The site on this HIT domain-containing protein from Granulosicoccus posed a mixed chemical problem. An antibody had to meet helices bearing both nonpolar and basic side chains, a stretch rich in hydrogen-bonding groups from Gln68 through to Ser72, and an acidic loop spanning Asp96 to Pro100.

Target sequence, possibly one domain of the protein: MSIHPRILADTLEVCTTTSAHIRLMNDSRWPWLILLPVQDGIEELHDLTHQQRDGFMADVNQVSRVVQQVTSCKSVNVAMLGNVVAQLHCHVVARDEGDPNWPAPVWGFGSSVAYGAKPAETLMRAVIKSFR

Starting antibody Fv: VH: QVQLQQSDAELVKPGASVKISCKASGYSHDIRNLHWAKQKPEQGLEWIGYIIPDIGFTKYNEKFKGKATLTADKSSSTAYMQLNSLTSEDSAVYFCKRRRDRHWGQGTTLTVSS VL: DIQMTQSPASLSVSVGETVTITCRASENKPGWRAWYQQKQGKSPQLLVYATDNLADGVPSRFSGSGSGTQYSLKINSLQSEDFGSYYCQHMNFFTLTFGGGTRLEIK

In silico complex, binder last:
């Protein structure tokens, strides 16, 4: 039900499916989505039932595909990192040669750069359309 | 390898519309997004926009909004660009390409003449 | 959107000379830069991607470099087959932009 305050503060809402809340990291340095299971109390991937996990990972897979379709990026990174925010959340990040900090991971690098309206809207609309 | 085959050259009158096609062959599942570019004689390349055929999402260069319409037919692995209200300024070679791939279509020459 | 200013617009040089073509971006934004060669009547062919990586099959006499808003294509020991037009490209995750081009003529 509720999404952790730190995630809400750092992201923009995209949509909610039957399996996941989907949000955009407010950091224009990389196309970067976050998925959280719709179920309350989930901290680890193994806390989901088999059916819940299948639905959640299907949504992660769909977001990964759309991110690469929109950006034509070289690689999509998918990760779940729970050390700071315990609520289970899955990162989906487009990566390419020439992006900030390439080839190192995005986590912990520099300071976020908020989106302007247009670029954020493009990615969010594409993700929403892919679930229709 | 993916190959992009574009439709033949067109000679059209001012005010008409034209629809240029770009058919992918070889590995059709790899059309992630398909870009279109315009090149007037002895001039540079201008980006028109792109389409994601899988979901029908489009994005246009502001200069070409209203002039170009991008569509795709997933079943035939073919993308289309329609150009409306043609003038002599639309006379150019039009290319389709994938964003990161070195594969370009061969180009379609459009001549708008009275 | 980022504007790309490419120079020179044309250049006449002799076989064996070294040529440098430059491209300036209007903003210093993240992205990657590419160079294309286009022969008359043909589609553009990729030479350099991600600023300084040669595409497969491109001779080592070609090289790319640059940082910030300025980047360059260099051709060492120009060959007669290097005649044609050259274009820079800036690309980010959402858009791409081309330079105006450089026509390279062999003296």
């Amino acid at each position: 039900m509720s999404i952790h305050p730190r995630i809400l503060a750092d992201t923009l809402e995209v949509c909610t499916t039957t399996s996941a809340h989907i949000r955009l990291m407010n950091d224009s340095r990389w196309p970067w989505l976050i998925l959280l299971p719709v179920q309350d109390g989930i901290e680890e991937l193994h806390d989901l039932t088999h059916q819940q996990r299948d639905g959640f990972m299907a949504d992660v897979n769909q977001v990964s595909r759309v991110v690469q379709q929109v950006t034509s990026c070289k690689s999509v990174n998918v990760a779940m990192l729970g050390n700071v925010v315990a609520q289970l959340h899955c990162h989906v990040v487009a990566r390419d040669e020439g992006d900030p900090n390439w080839p190192a991971p995005v986590w912990g690098f520099g300071s976020s750069v908020a989106y302007g309206a247009k670029p954020a809207e493009t990615l969010m609309r594409a993700v929403i359309k892919s679930f229709r | 390898q993916v190959q992009l085959q574009q439709s033949d050259a067109e000679l059209v009158k001012p005010g008409a519309s034209v629809k240029i096609s770009c058919k992918a062959s070889g590995y059709s599942h790899d059309i992630r997004n398909l870009h279109w570019a315009k090149q007037k004689p002895e001039q540079g390349l201008e980006w028109i926009g792109y389409i994601i055929p899988d979901i029908g999402f489009t994005k246009y260069n502001e200069k070409f909004k209203g002039k170009a319409t991008l569509t795709a037919d997933k079943s035939s692995s073919t993308a289309y660009m329609q150009l409306n209200s043609l003038t002599s300024e639309d006379s150019a070679v039009y290319f389709c390409k994938r964003r990161r791939d070195r594969h370009w279509g061969q180009g379609t020459t459009l001549t708008v003449s009275s | 959107d980022i504007q790309m200013t490419q120079s020179p617009a044309s250049l006449s040089v002799s076989v064996g000379e070294t040529v440098t073509i430059t491209c300036r971006a209007s903003e210093n934004k993240p992205g990657w830069r590419a160079w294309y060669q286009q022969k008359q009547g043909k589609s553009p062919q990729l030479l350099v991607y991600a600023t300084d990586n040669l595409a497969d099959g491109v001779p080592s006499r070609f090289s790319g470099s640059g940082s910030g808003t300025q980047y360059s294509l260099k051709i060492n020991s120009l060959q007669s087959e290097d005649f044609g037009s050259y274009y820079c490209q800036h690309m980010n995750f959402f858009t791409l932009t081309f330079g105006g081009g450089t026509r390279l003529e062999i003296k």

Every structure and binding effect described here was a computational prediction, not a measurement. Numbering runs sequentially along each chain, and residues not marked heavy-chain or light-chain belong to the target. Each variant was compared with the parent sequence, meaning the best design up to that point.

The first variant had aspartate in place of heavy-chain Asn33, which hydrogen-bonded to Ser72 and the backbone of Gln69 and Val70, and isoleucine in place of heavy-chain Phe57, which lay against Thr122, Arg125 and Ala126. Its predicted interface was likely equal to the parent's, and the parent stayed. The aspartate kept only the Ser72 bond, and the isoleucine merely grazed the helix. New contacts elsewhere, including a backbone bond from heavy-chain Ile55 to Lys129, may have compensated.

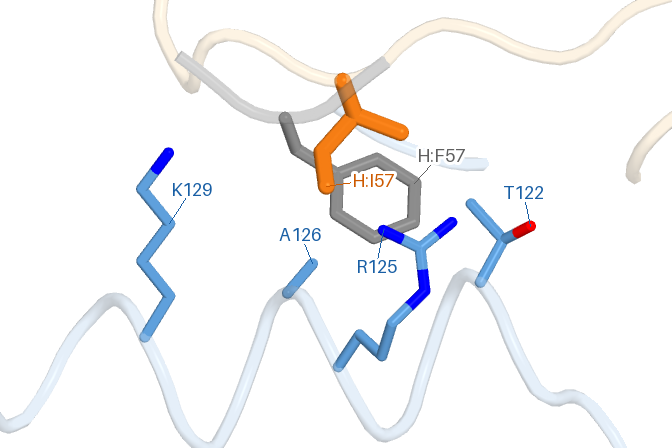
Isoleucine in place of heavy-chain Phe57 near Thr122, Arg125, Ala126 and Lys129, with the old side chain gray, the new one orange and the target's residues blue. These views use one predicted model apiece and draw its polar contacts as dashes; the text goes by what most predictions agree on, which may be fewer bonds.

Next came leucine in place of heavy-chain Arg99, which touched Ser72 and bonded to the Thr71 backbone, and phenylalanine in place of light-chain Trp32, which rested on Asp96. The computed effect was favorable for binding, and this became the parent sequence. Both new side chains made only faint contact, but heavy-chain Tyr50 gained a bond to the Val70 backbone and light-chain Phe94 reached Thr122. Less bulk may have let neighboring residues settle closer.

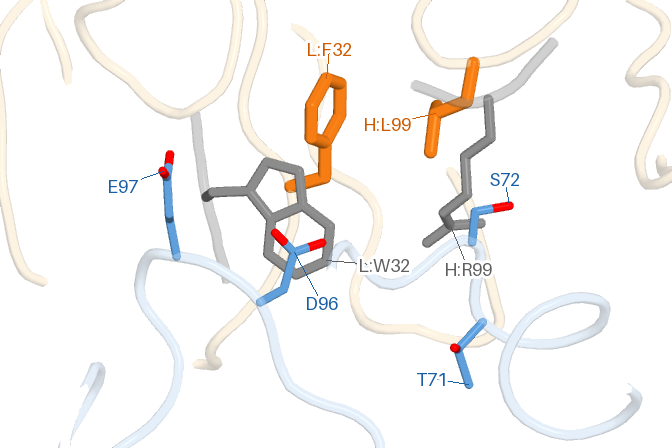
Leucine in place of heavy-chain Arg99 and phenylalanine in place of light-chain Trp32, with Thr71, Ser72, Asp96 and Glu97.

Valine in place of heavy-chain Ile52, which sat on Gln69 and Val70, was paired with glycine in place of heavy-chain Leu99, which only brushed Ser72. The predicted verdict was greatly improved binding, and both substitutions were carried forward. Their own contacts were unchanged, while heavy-chain Asp30 gained a bond to Gln69 and heavy-chain Arg32 settled against Gln68 and Gln69. Smaller residues plausibly allowed the first heavy-chain loop a closer approach, though the credit could not be divided.

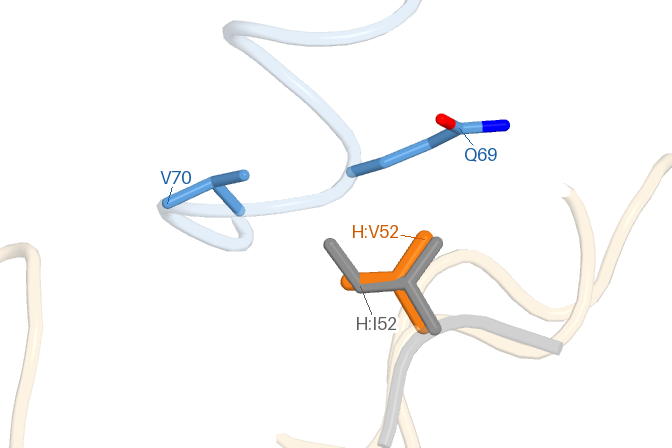
Valine in place of heavy-chain Ile52, beside Gln69 and Val70.

The following variant carried aspartate in place of heavy-chain Ile31, which had no steady contact, and tyrosine in place of light-chain Pro30, which lay on Asp99 and Pro100. Its modelled interface was likely as good as the parent's, and it was not kept. The aspartate met Gln69 and the tyrosine added Gly98, but heavy-chain Asp30 and Arg32 lost their hold on Gln69. Contacts seemed to have been traded without net gain.

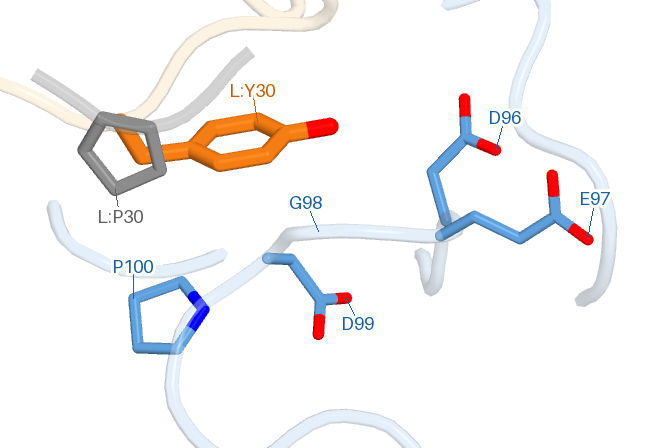
Tyrosine in place of light-chain Pro30, along the target loop from Asp96 to Pro100.

Alanine in place of heavy-chain Asp54, a hydrogen-bond partner of Gln69, came with valine in place of heavy-chain Phe57, which covered Thr122, Arg125, Ala126 and Lys129. The computed effect was neutral for binding, so the parent stood. The alanine lost the bond and the valine touched only Ala126, while heavy-chain Ile55 gained contact with Ala126 and a backbone bond to Lys129. Neither the carboxylate nor the ring appeared indispensable.

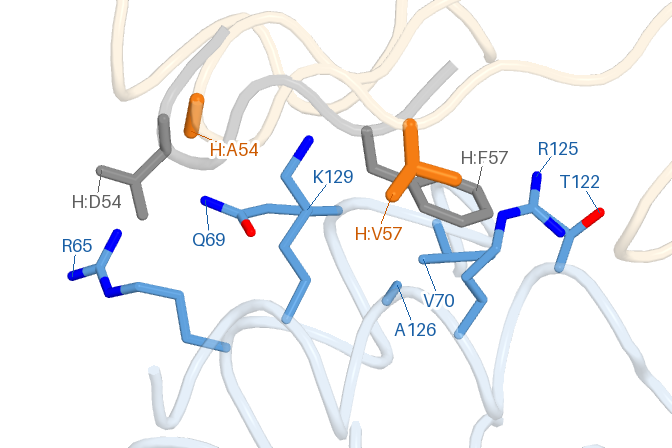
Alanine in place of heavy-chain Asp54 and valine in place of heavy-chain Phe57, with target residues including Gln69, Arg125 and Ala126.

Another variant put valine in place of heavy-chain Ile55, which touched Ser130, and serine in place of light-chain Leu96, which had no steady target contact. The predicted verdict was reduced binding, and the pair was dropped. The valine touched Lys129 and Ser130, and the serine still reached nothing. Heavy-chain Phe57 lost Lys129 and heavy-chain Arg100 lost Lys74. The leucine may have supported the loops from within, but the contacts did not settle the cause.

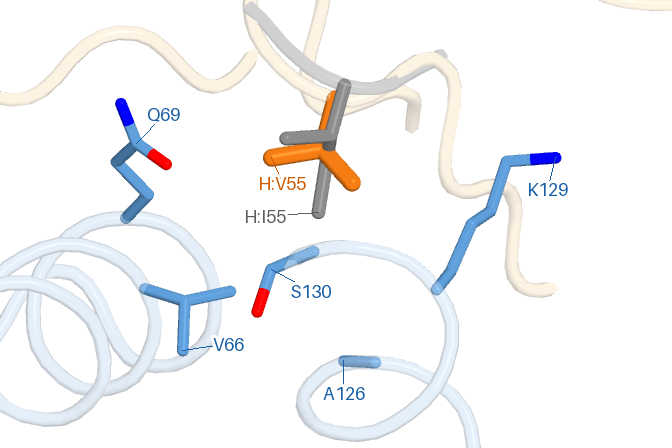
Valine in place of heavy-chain Ile55, near Val66, Gln69, Ala126, Lys129 and Ser130.

Valine in place of heavy-chain Phe57, on the helix around Ala126, was then combined with tyrosine in place of light-chain Pro30, on Asp99 and Pro100. The predicted interface was likely level with that of the parent sequence, which remained. The valine again kept only Ala126, and the tyrosine again added Gly98. Small losses and gains probably balanced.

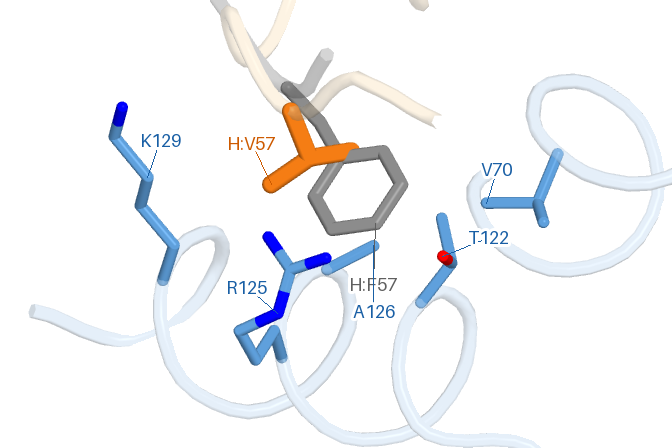
Valine in place of heavy-chain Phe57, with Val70, Thr122, Arg125, Ala126 and Lys129.

Glutamine in place of heavy-chain Asn33, bonded to Ser72 and the Gln69 backbone, accompanied arginine in place of heavy-chain Asp54, bonded to Gln69. The computed effect was unfavorable for binding, and neither was retained. The longer amide bonded to the backbone of Gln69 and Val70 but gave up Ser72. The arginine still bonded to Gln69, yet brought its positive charge against Arg65. Either the repulsion or the lost bond could have been responsible.

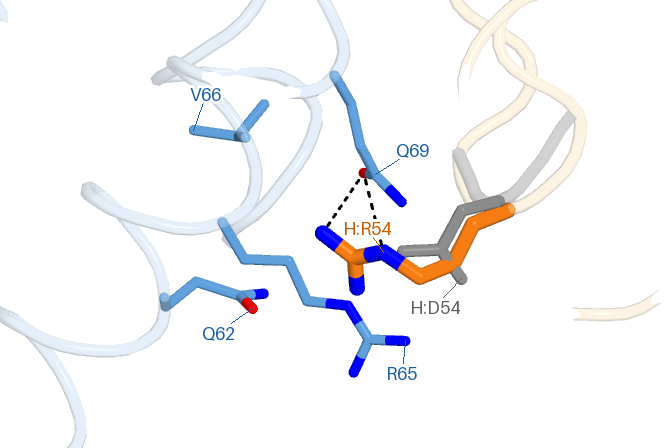
Arginine in place of heavy-chain Asp54, near Gln62, Arg65, Val66 and Gln69.

Next were glutamine in place of heavy-chain Gly56, which skimmed Lys129, and methionine in place of light-chain Phe94, which contacted Pro31, Val70, Thr122 and Leu123. The modelled verdict was weaker binding, leaving the parent in place. The glutamine made a backbone bond to Lys129, but the methionine retained only Leu123. A flexible chain probably covered this largely nonpolar patch less well than a flat ring, although losing the glycine may also have mattered.

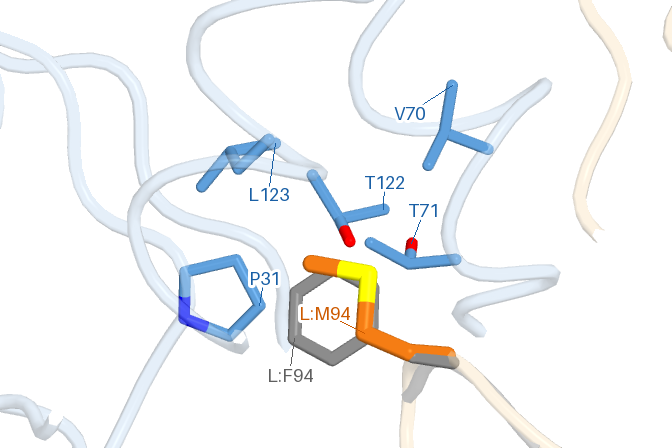
Methionine in place of light-chain Phe94, with Pro31, Val70, Thr71, Thr122 and Leu123.

Aspartate in place of heavy-chain Gly99, which scarcely met Ser72, was tried with tyrosine in place of heavy-chain Arg100, which touched Ser72 and Lys74 and formed salt bridges with Asp96 and Glu97. The predicted interface was likely worse than the parent's, and the variant was set aside. Both new residues only grazed Ser72, and the salt bridges were gone. Removing a positive charge and adding a negative one presumably suited the acidic loop poorly.

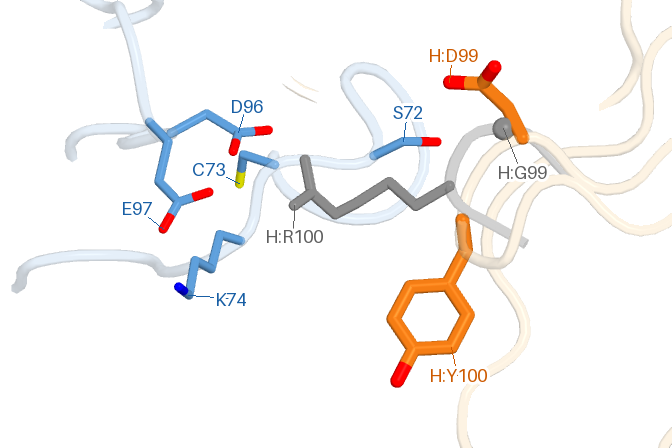
Aspartate in place of heavy-chain Gly99 and tyrosine in place of heavy-chain Arg100, with Ser72, Cys73, Lys74, Asp96 and Glu97.

A further variant had aspartate in place of heavy-chain Val52, which rested on Gln69 and Val70, and arginine in place of heavy-chain Gly99, near Ser72. The computed effect was strongly unfavorable for binding, and the parent was kept. No reliable bound arrangement emerged, so new contacts could not be read. A carboxylate against Val70 might have been costly to strip of water, and the arginine restored bulk that earlier gains had removed.

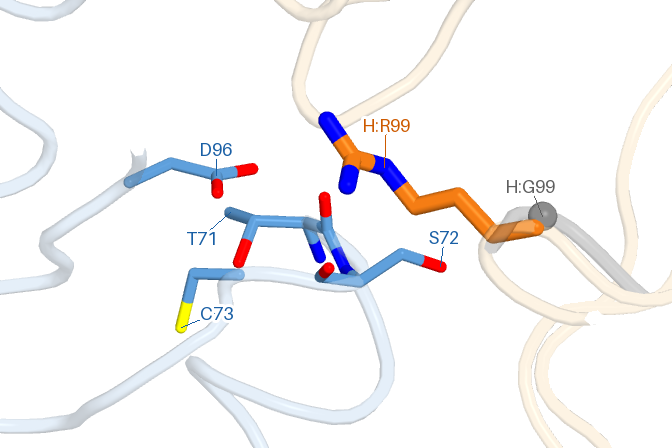
Arginine in place of heavy-chain Gly99, laid onto the parent's pose near Thr71, Ser72, Cys73 and Asp96.

Proline in place of heavy-chain Asp54, bonded to Gln69, was joined by lysine in place of light-chain Ala50, which touched Glu97. The predicted verdict was sharply reduced binding, and both were discarded. The lysine formed a salt bridge with Glu97, while the proline lost the Gln69 bond and heavy-chain Arg100 lost Lys74. Alanine had shed the same Gln69 bond in a neutral variant, so backbone strain from proline or crowding by lysine seemed more plausible.

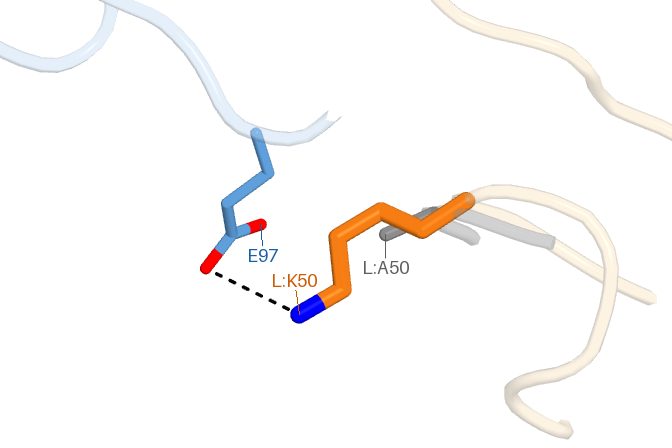
Lysine in place of light-chain Ala50, beside Glu97.

Then came tyrosine in place of heavy-chain Val52, on Gln69 and Val70, with leucine in place of light-chain Phe32, which lightly touched Glu97. The modelled interface was likely far worse than the parent's, and it was not adopted. The complex could not be placed with confidence. The ring may have been too large for the space beside Val70, though the light-chain substitution could have contributed.

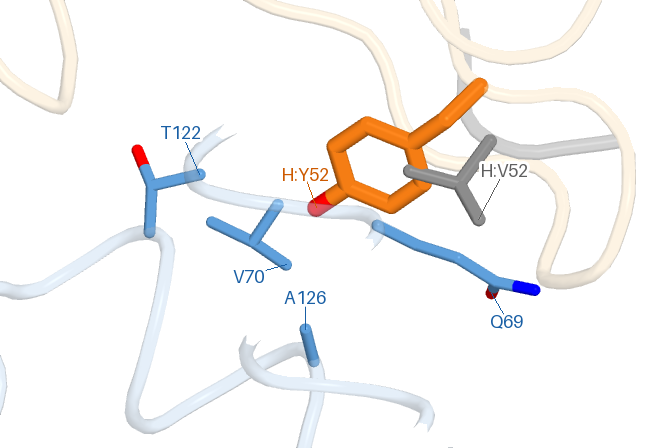
Tyrosine in place of heavy-chain Val52, with Gln69, Val70, Thr122 and Ala126.

Serine was put in place of both light-chain Gly31, which skirted Glu97 and Gly98, and light-chain Asp52, which had no steady contact. The computed effect was neutral for binding, and the parent stayed. The contacts were unchanged, suggesting that these peripheral positions could accept a small polar side chain.

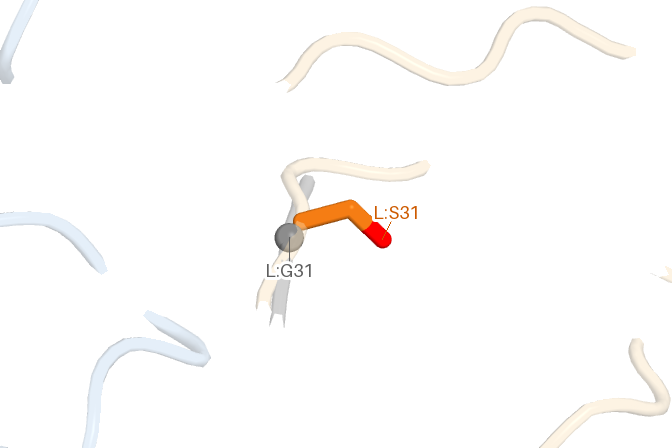
Serine in place of light-chain Gly31, with no target residue close enough to be drawn.

Aspartate in place of heavy-chain Ile31, which lacked a steady partner, was next paired with valine in place of heavy-chain Phe57, which spanned Thr122, Arg125, Ala126 and Lys129. The predicted verdict was improved binding, and this became the parent sequence. The aspartate took over the Gln69 bond from heavy-chain Asp30, and the valine held Thr122, Arg125 and Ala126. Heavy-chain Asn33 bonded to the Val70 backbone and, through its own backbone, to that of Gln69. Each substitution had appeared in neutral variants with fewer contacts of its own, so the gain may have depended on their combination.

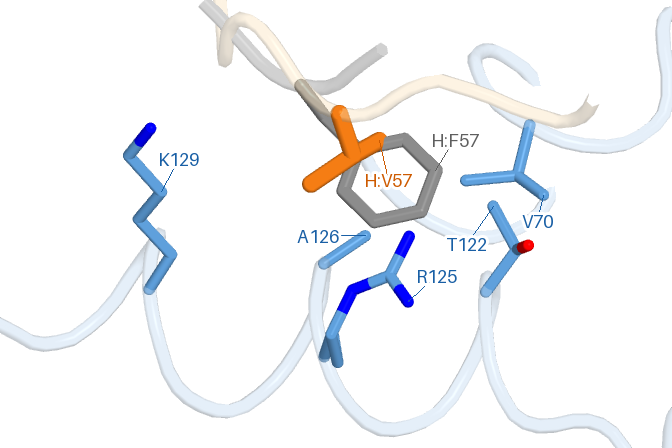
Valine in place of heavy-chain Phe57, shown with Val70, Thr122, Arg125, Ala126 and Lys129.

Leucine in place of heavy-chain Lys59, which just reached Thr122, was tested with glutamine in place of heavy-chain Gly99, which just reached Ser72. The predicted interface was likely much worse than that of the parent sequence, which was retained. The leucine grazed Lys118 and Thr122, and the glutamine touched Ser72 and bonded to the Thr71 backbone, as the original arginine had. However, heavy-chain Asp31, Arg32 and Asn33 lost contacts with Gln68 and Gln69. Added bulk at heavy-chain position 99 may have displaced that loop, though the leucine's share was unknown.

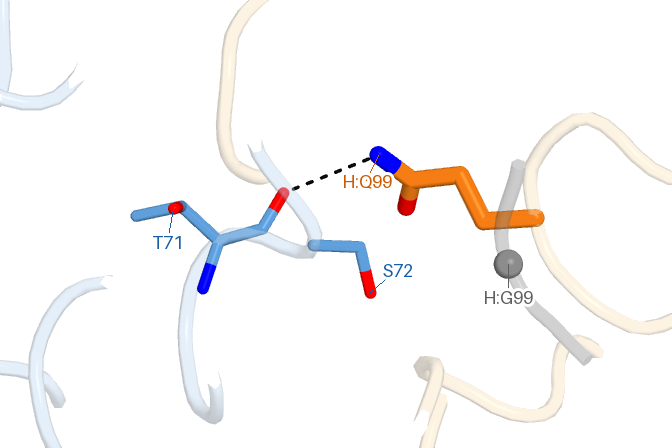
Glutamine in place of heavy-chain Gly99, beside Thr71 and Ser72.

The best design overall carried heavy-chain Asp31, Val52, Val57 and Gly99 with light-chain Phe32. It was predicted to bind far better than the starting antibody, with a confidently modelled interface.

Final sequence: VH: QVQLQQSDAELVKPGASVKISCKASGYSHDDRNLHWAKQKPEQGLEWIGYIVPDIGVTKYNEKFKGKATLTADKSSSTAYMQLNSLTSEDSAVYFCKRGRDRHWGQGTTLTVSS VL: DIQMTQSPASLSVSVGETVTITCRASENKPGFRAWYQQKQGKSPQLLVYATDNLADGVPSRFSGSGSGTQYSLKINSLQSEDFGSYYCQHMNFFTLTFGGGTRLEIK

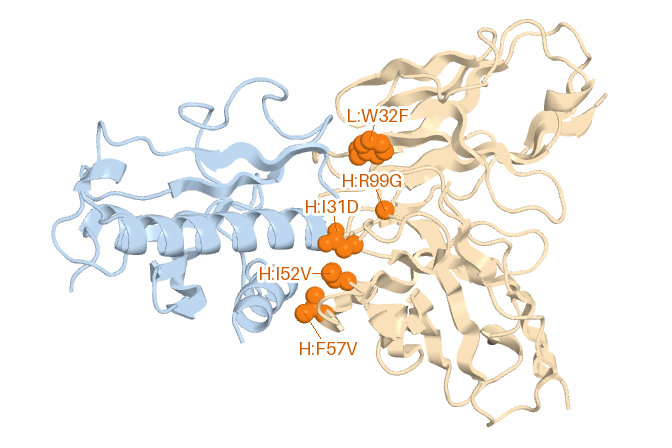
The whole final complex, with the target pale blue, the binder pale orange and the side chains that differ from the start as orange spheres.

For this target, the predictions favored short polar side chains at heavy-chain positions 31 and 33, hydrogen-bonding to Gln69, the Val70 backbone and Ser72. They favored compact nonpolar residues against the helices, with heavy-chain Val52 on Val70, Ile55 among Val66, Ala126 and Lys129, and Val57 on Thr122, Arg125 and Ala126. Heavy-chain Arg100 supplied the positive charge for Asp96 and Glu97. Aromatic rings at light-chain positions 93 and 94 covered Pro31, and the former, never varied, also spanned Thr71, Cys73 and Ala94 to Asp96.

Heavy-chain position 99 fared best as glycine, apparently by leaving room. The predictions argued against larger residues there, charge or a ring at heavy-chain position 52, arginine or proline at heavy-chain position 54, and removal of heavy-chain Arg100 or light-chain Phe94, although each was tested only alongside another substitution. An added hydrogen bond or salt bridge did not by itself ensure better predicted binding, and the modelled gains all came with smaller side chains.